The target is an excisionase family DNA binding protein from Kineococcus xinjiangensis: MVGMTRHLDALFDCYGPHLTINDLMAILGVSRATAYKLVQHGEVPAYRVGSSWLILRDEVREHLAAGSNQTGGQPALGEGDSDPA

The starting binder is a nanobody, numbered sequentially along its chain: QVQLQESGGGLVQAGGSLRLSCAASGTLFIVQLEGWYRQAPGKEREFVAAIPNDGKTNYADSVKGRFTISRDNAKNTVYLQMNSLKPEDTAVYYCAVLEIPGGTLTYSDYWGQGTQVTVSS

All structures, and the effect of every edit, are inferred from computer predictions rather than measured.

What does Tyr107→Arg + Asp109→Trp do to the starting design? In the binder's CDR3, Tyr107 touches the target's Leu8 and Ser68, with a backbone hydrogen bond to the latter, while Asp109 lies against its His7. Predicted binding is weaker, so the start remains the running best. The mutant has no reliable placement, though charge beside a leucine and bulk beside His7 are both plausible problems.

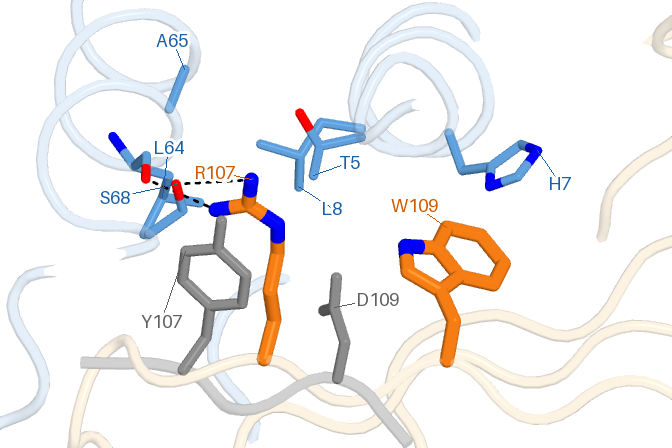
Tyr107→Arg + Asp109→Trp near the target's His7, Leu8 and Ser68, with old side chains gray, new ones orange and target residues blue. Throughout, dashed lines are the polar contacts of just the one model drawn; the text goes by what most predictions agree on, which may be fewer bonds.

How about Gly103→Met + Leu105→Met, also in CDR3? Gly103 grazes the target's Val30, and Leu105 nestles among its Leu28, Glu43, Val44 and Leu64. Predicted binding is about the same, and neither edit is kept. Met103 reaches the target's Thr34, while Met105 trades Glu43 for His63 and retains the other neighbors. One flexible hydrophobic side chain can apparently replace another here.

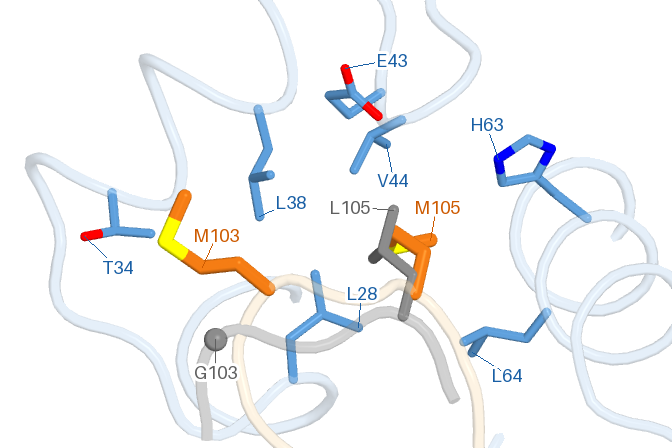
Gly103→Met + Leu105→Met with the target's Leu28, Thr34, Val44, His63 and Leu64.

What happens in CDR1 with Leu33→Ala + Glu34→Thr? Leu33 rests on the target's His7, Ala10 and Leu11, whereas Glu34 only brushes His7. The pair is predicted to destabilize the complex and is dropped. With no dependable pose to inspect, we cannot tell which edit is responsible.

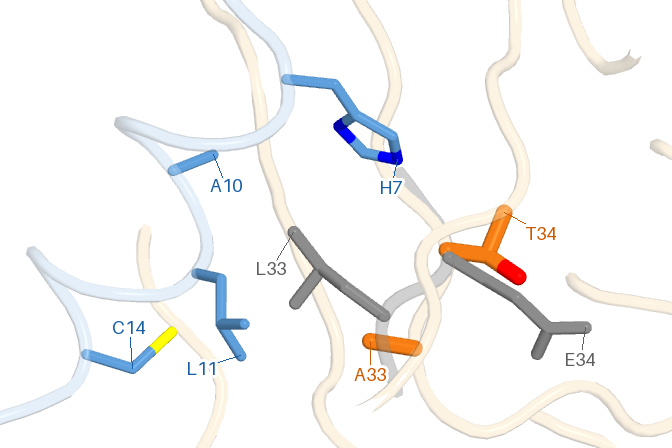
Leu33→Ala + Glu34→Thr laid onto the earlier design's pose, near the target's His7, Ala10 and Leu11.

Can it matter if two acids change length, as in Glu34→Asp + Asp109→Glu? Both sit by the target's His7, Glu34 marginally and Asp109 more closely. Predicted binding is stronger, and this mutant becomes the running best. Asp34 still only brushes His7, but Glu109 hydrogen-bonds to the target's backbone at His7 and Leu8, and the binder's Leu33 gains a backbone hydrogen bond to His7. The extra methylene probably lets the carboxylate reach exposed amides near the start of a helix, although the two edits are not separated.

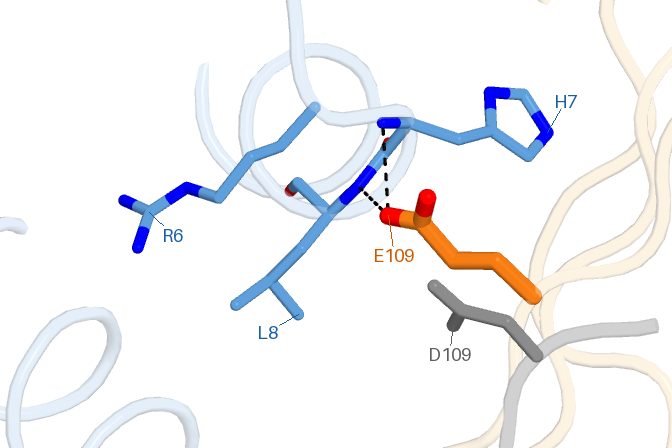
Asp109→Glu beside the target's Arg6, His7 and Leu8.

What should we expect from Leu33→Ala + Pro52→Ala? Leu33 has its backbone bond to the target's His7 and touches Ala10 and Leu11, while Pro52 in CDR2 leans on the target's Cys14. These edits are predicted to stabilize the complex, and both join the running best. Ala33 keeps the bond and the Leu11 contact, and Ala52 meets the target's Tyr15. The binder's Ala50 now reaches Ala10, and its Asn58 settles against Asp13 and Cys14. Smaller side chains may let this face sit closer to the target's helix. Evidently Ala33 can be accommodated, so its earlier showing may reflect its partner edit or its background.

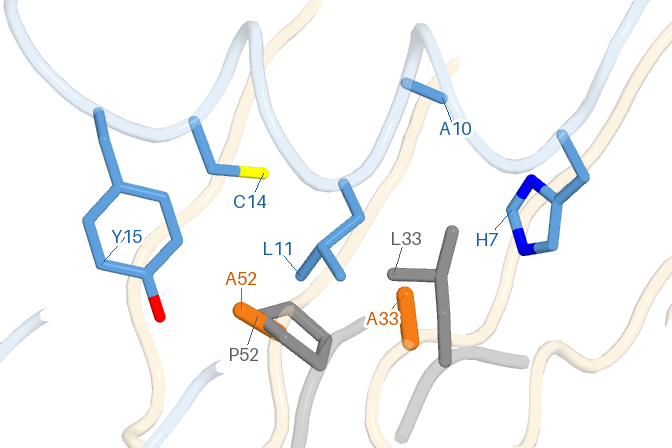
Leu33→Ala + Pro52→Ala along the target's His7, Ala10, Leu11, Cys14 and Tyr15.

Where does Gly35→Glu + Asn58→Asp lead? Gly35 in CDR1 hydrogen-bonds through its backbone to the target's His7, and Asn58 in CDR2 contacts its Asp13 and Cys14. Predicted binding is much weaker, and the running best stands. No trustworthy pose emerges, but a side chain at 35 could crowd His7, and Asp58 could be repelled by Asp13.

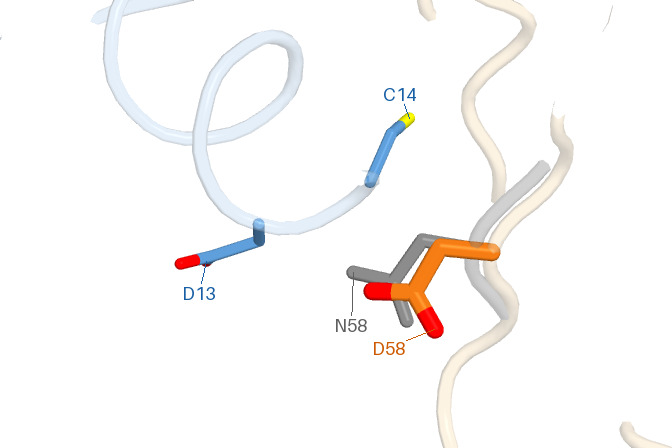
Asn58→Asp laid onto the earlier design's pose, beside the target's Asp13 and Cys14.

And Ala52→Arg + Leu105→His? Ala52 touches the target's Tyr15, and Leu105 occupies the mostly hydrophobic patch around its Leu28, Val44 and Leu64. This mutant is predicted to destabilize the complex greatly and is set aside. Arg52 spreads over the target's Leu11, Cys14 and Tyr15, but the binder's Asp54 loses its hydrogen bond to Tyr15, and Ala50 leaves Ala10. His105 retains only the target's Glu43. Crowding at one site and lost hydrophobic burial at the other may both contribute.

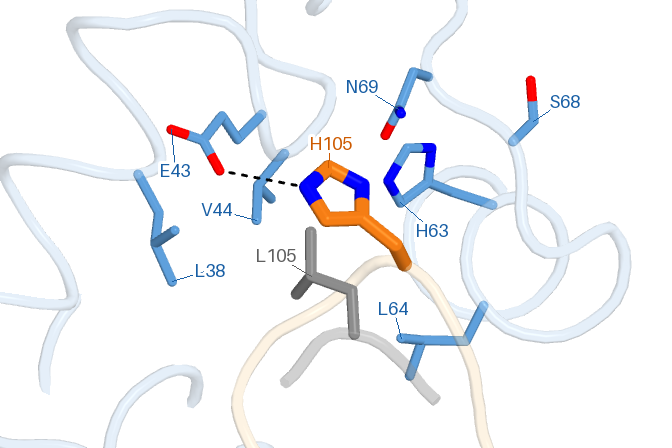
Leu105→His near the target's Glu43, Val44 and Leu64.

What follows from Asp34→Ser + Lys56→Leu? Asp34 skims the target's His7, while Lys56 in CDR2 lies along its Tyr15 and forms a salt bridge with its Asp23. Predicted binding weakens, so neither edit carries forward. Ser34 makes the same marginal contact, and Leu56 touches the target's Cys14 and Tyr15 but cannot pair with Asp23. The missing salt bridge is the most visible explanation, though Ser34 may share the cost.

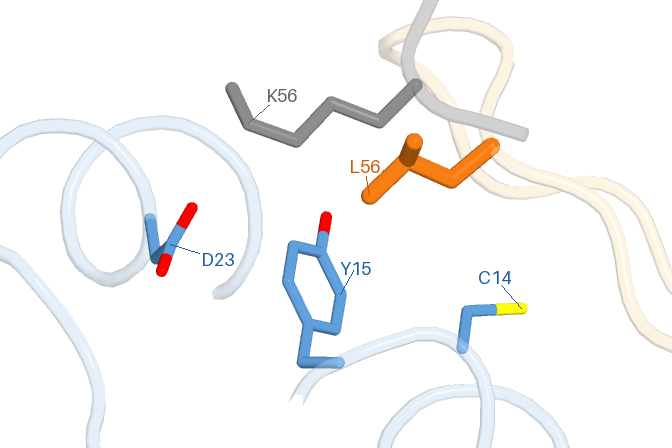
Lys56→Leu with the target's Cys14, Tyr15 and Asp23.

How does CDR3 respond to Ile100→Leu + Gly102→Asn? Ile100 sits against the target's Ile27 and Leu28, and Gly102 just grazes its Leu28 and Gly29. The predicted stability hardly changes, and the running best stays. Leu100 holds only Leu28, Asn102 makes no lasting contact, and the binder's Leu98 lets go of the target's Leu11. This edge of the interface seems to tolerate modest rearrangement.

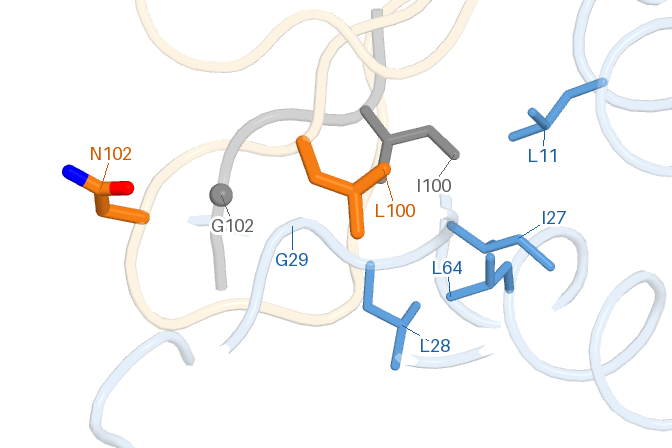
Ile100→Leu + Gly102→Asn near the target's Ile27, Leu28 and Gly29.

What comes of Gly35→Ser + Leu105→Asp? Gly35 supplies a backbone bond to the target's His7, and Leu105 contacts its Leu28, Glu43, Val44 and Leu64. The complex is predicted to be far less stable, and both edits are discarded. Ser35 loses the bond, as the binder's framework Tyr37 loses its own to His7. Asp105 leaves the patch and merely skims the target's Leu64, Gly67 and Ser68. A carboxylate probably suits neither the hydrophobic surface nor nearby Glu43, but the disturbance around His7 could matter as well.

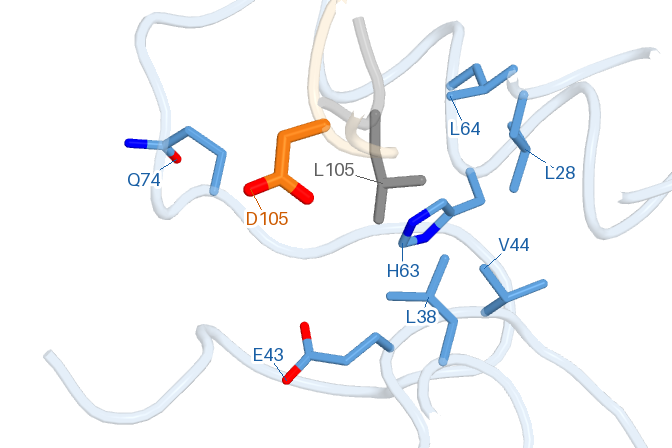
Leu105→Asp near the target's Leu28, Glu43, Val44 and Leu64.

What about Ala96→Ser + Tyr107→Thr in CDR3? Ala96 touches the target's His7 and bonds to it through the backbone, while Tyr107 covers its Leu8, Leu64 and Ser68 and has a backbone bond to Ser68. Predicted binding falls sharply, leaving the running best in place. The pose shifts, and although Ser96 hydrogen-bonds to His7, the binder's Gly35 and Tyr37 no longer do. Thr107 scarcely reaches Leu8 and Ser68. Threonine is probably too short to replace the ring, and the new hydroxyl at 96 may upset the arrangement around His7.

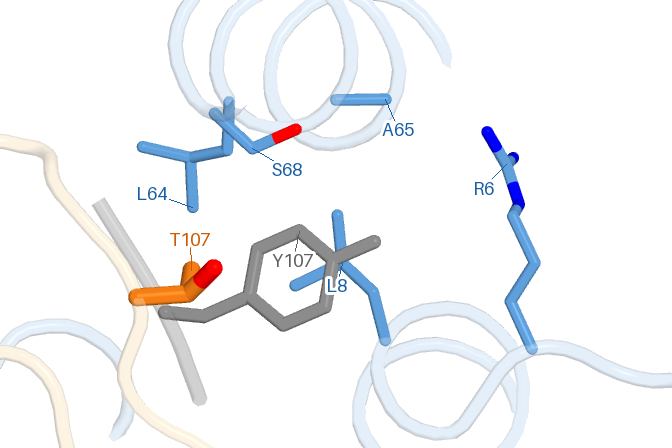
Tyr107→Thr near the target's Leu8, Leu64 and Ser68.

How does Leu105→Ala + Tyr107→Pro fare? The two original side chains share the target's Leu64, with Leu105 extending toward its Leu28 and Val44, and Tyr107 toward its Leu8 and Ser68. The mutant is predicted to destabilize the complex and is not kept. In a shifted pose, Ala105 has no consistent contact, and Pro107 keeps Leu8 and Leu64 but loses the bond to Ser68. Alanine likely leaves the patch unfilled, while proline lacks a backbone NH to donate.

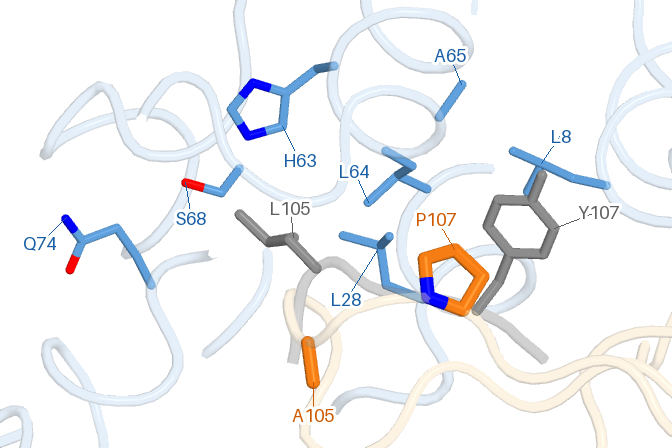
Leu105→Ala + Tyr107→Pro among the target's Leu8, Leu28, Leu64 and Ser68.

What is the effect of Asn58→Ser + Glu109→Gln? Asn58 adjoins the target's Asp13 and Cys14, and Glu109 touches its Arg6 and bonds to its backbone at His7 and Leu8. Predicted binding is essentially unchanged, so the running best keeps Asn58 and Glu109. Ser58 has the same neighbors, and Gln109 bonds to the target's backbone at Thr5 and His7. Reach and hydrogen bonding may therefore count for more than charge at 109.

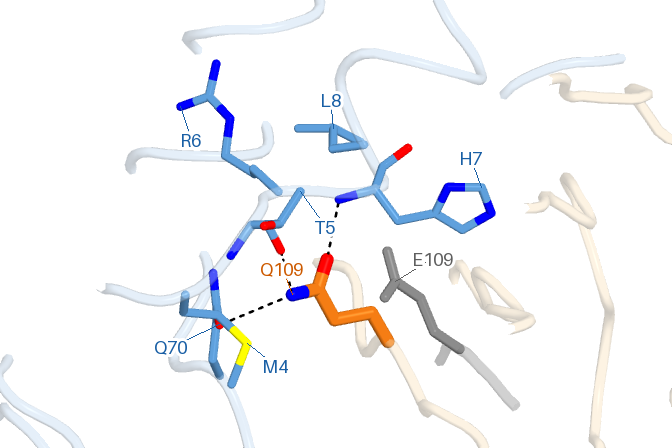
Glu109→Gln beside the target's Thr5, Arg6, His7 and Leu8.

What do we get from Leu98→Asn + Leu105→Tyr? Leu98 in CDR3 contacts the target's His7, Leu8 and Leu11, and Leu105 fills the patch between its Leu28, Val44 and Leu64. Much weaker binding is predicted, and the edits are dropped. Asn98 retains only His7, Tyr105 touches the target's Leu38 instead of the usual patch, and the binder's Tyr107 loses its bond to Ser68. Asparagine is probably too polar for the target's leucines, and tyrosine may be too bulky for the space at 105.

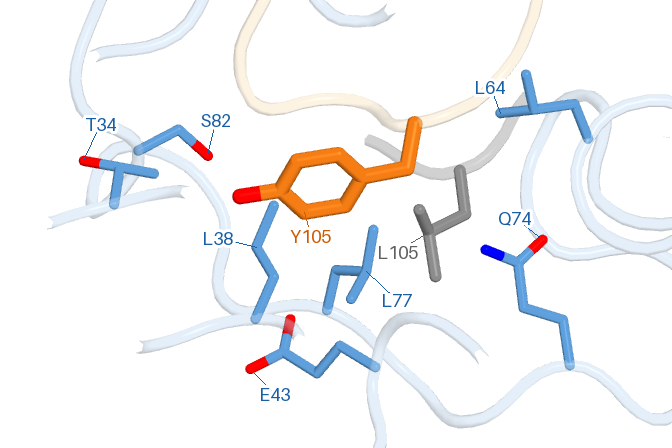
Leu105→Tyr near the target's Leu38, Glu43 and Leu64.

And if the edits are Asn58→Ala + Ser108→Ala? Asn58 lies against the target's Asp13 and Cys14, while Ser108 in CDR3 has no regular partner on the target. The pair is predicted to stabilize the complex, giving a new running best. Ala58 keeps both neighbors and Ala108 remains out of contact, so the contacts do not explain the gain. A methyl group at 58 may be cheaper to bury than a polar one, or Ala108 may influence the loop's shape.

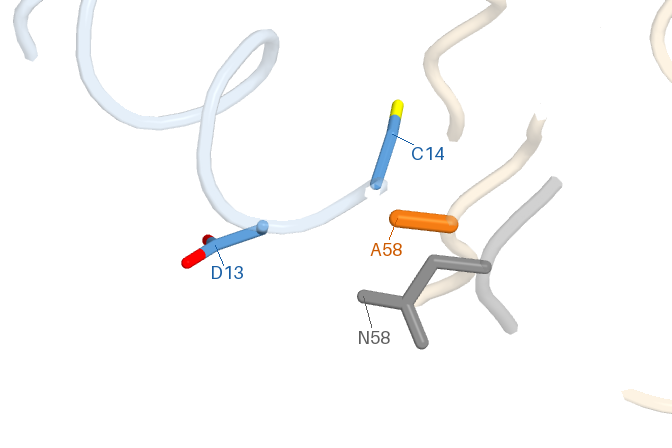
Asn58→Ala beside the target's Asp13 and Cys14.

What does Phe29→Thr + Pro101→Asp bring? Neither Phe29 in CDR1 nor Pro101 in CDR3 touches the target consistently. Predicted binding is far weaker, and the running best is retained. The mutant has no credible pose, and there are no lost direct contacts at these positions to blame. Phenylalanine may help anchor CDR1 to the nanobody's core, and proline may stiffen CDR3.

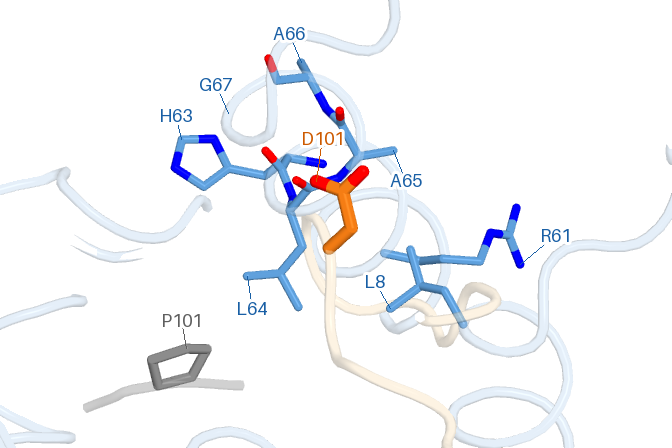
Phe29→Thr + Pro101→Asp is represented by its Pro101→Asp edit, laid onto the earlier design's pose with the target's Leu8, His63 and Leu64.

How does Gly35→Asn + Leu105→Asp turn out? Gly35 makes its backbone bond to the target's His7, and Leu105 now touches the target's Leu38 as well as Leu28, Glu43, Val44 and Leu64. The edits are predicted to destabilize the complex severely and are not adopted. No convincing pose forms. Crowding at His7 and charge in a hydrophobic patch are again plausible causes, though neither is tested alone.

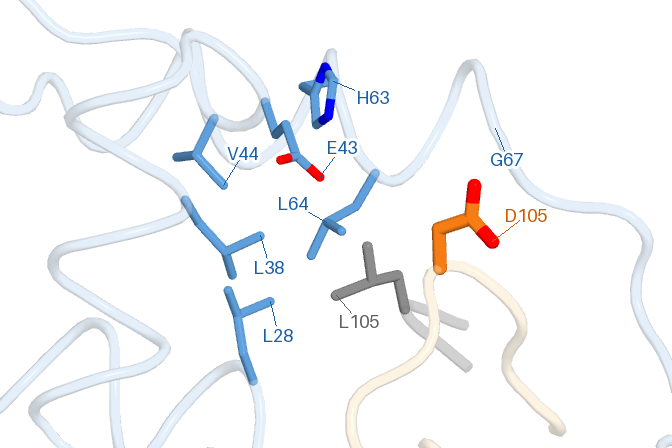
Leu105→Asp with the target's Leu28, Leu38, Glu43, Val44 and Leu64.

The best design overall carries Leu33→Ala + Glu34→Asp + Pro52→Ala + Asn58→Ala + Ser108→Ala + Asp109→Glu. Its predicted binding is much stronger than the start's, and its modelled interface is moderately confident.

Its sequence is: QVQLQESGGGLVQAGGSLRLSCAASGTLFIVQADGWYRQAPGKEREFVAAIANDGKTAYADSVKGRFTISRDNAKNTVYLQMNSLKPEDTAVYYCAVLEIPGGTLTYAEYWGQGTQVTVSS

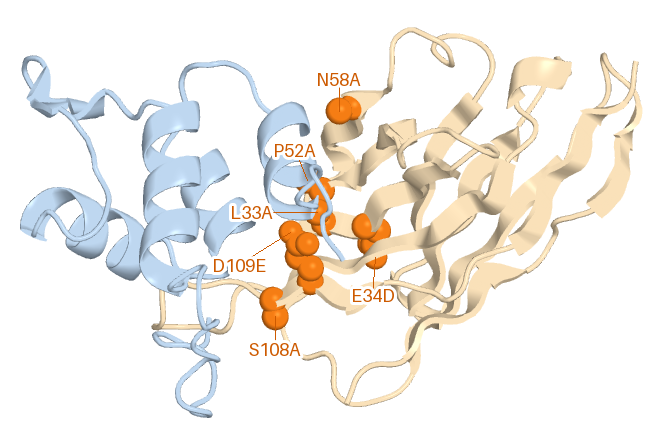
The whole final complex, with the target pale blue, the binder pale orange and side chains that differ from the start as orange spheres.

So what does this target want from a binder? The predictions favor a close fit around its His7, with backbone hydrogen bonds from the binder's Ala33, Gly35 and Ala96 and another bond from Tyr37. They also favor a long polar side chain at binder position 109, glutamate or glutamine, that reaches the target's backbone nearby. Along the target's Leu11, Asp13, Cys14 and Tyr15, small alanines at binder positions 33, 52 and 58 do well, with Lys56 kept to pair with the target's Asp23.

In CDR3, the predictions favor hydrophobic coverage: Leu98 against the target's Leu8 and Leu11, Ile100 or leucine by its Ile27 and Leu28, leucine or methionine at 105 among its Leu28, Val44 and Leu64, and Tyr107 across its Leu8, Leu64 and Ser68. They argue against any side chain at binder position 35, bulk at 52, an acid at 58, charged, aromatic or tiny residues at 105, and replacing Phe29 and Pro101 together. Because every mutant pairs two edits, these preferences for individual positions remain inferences.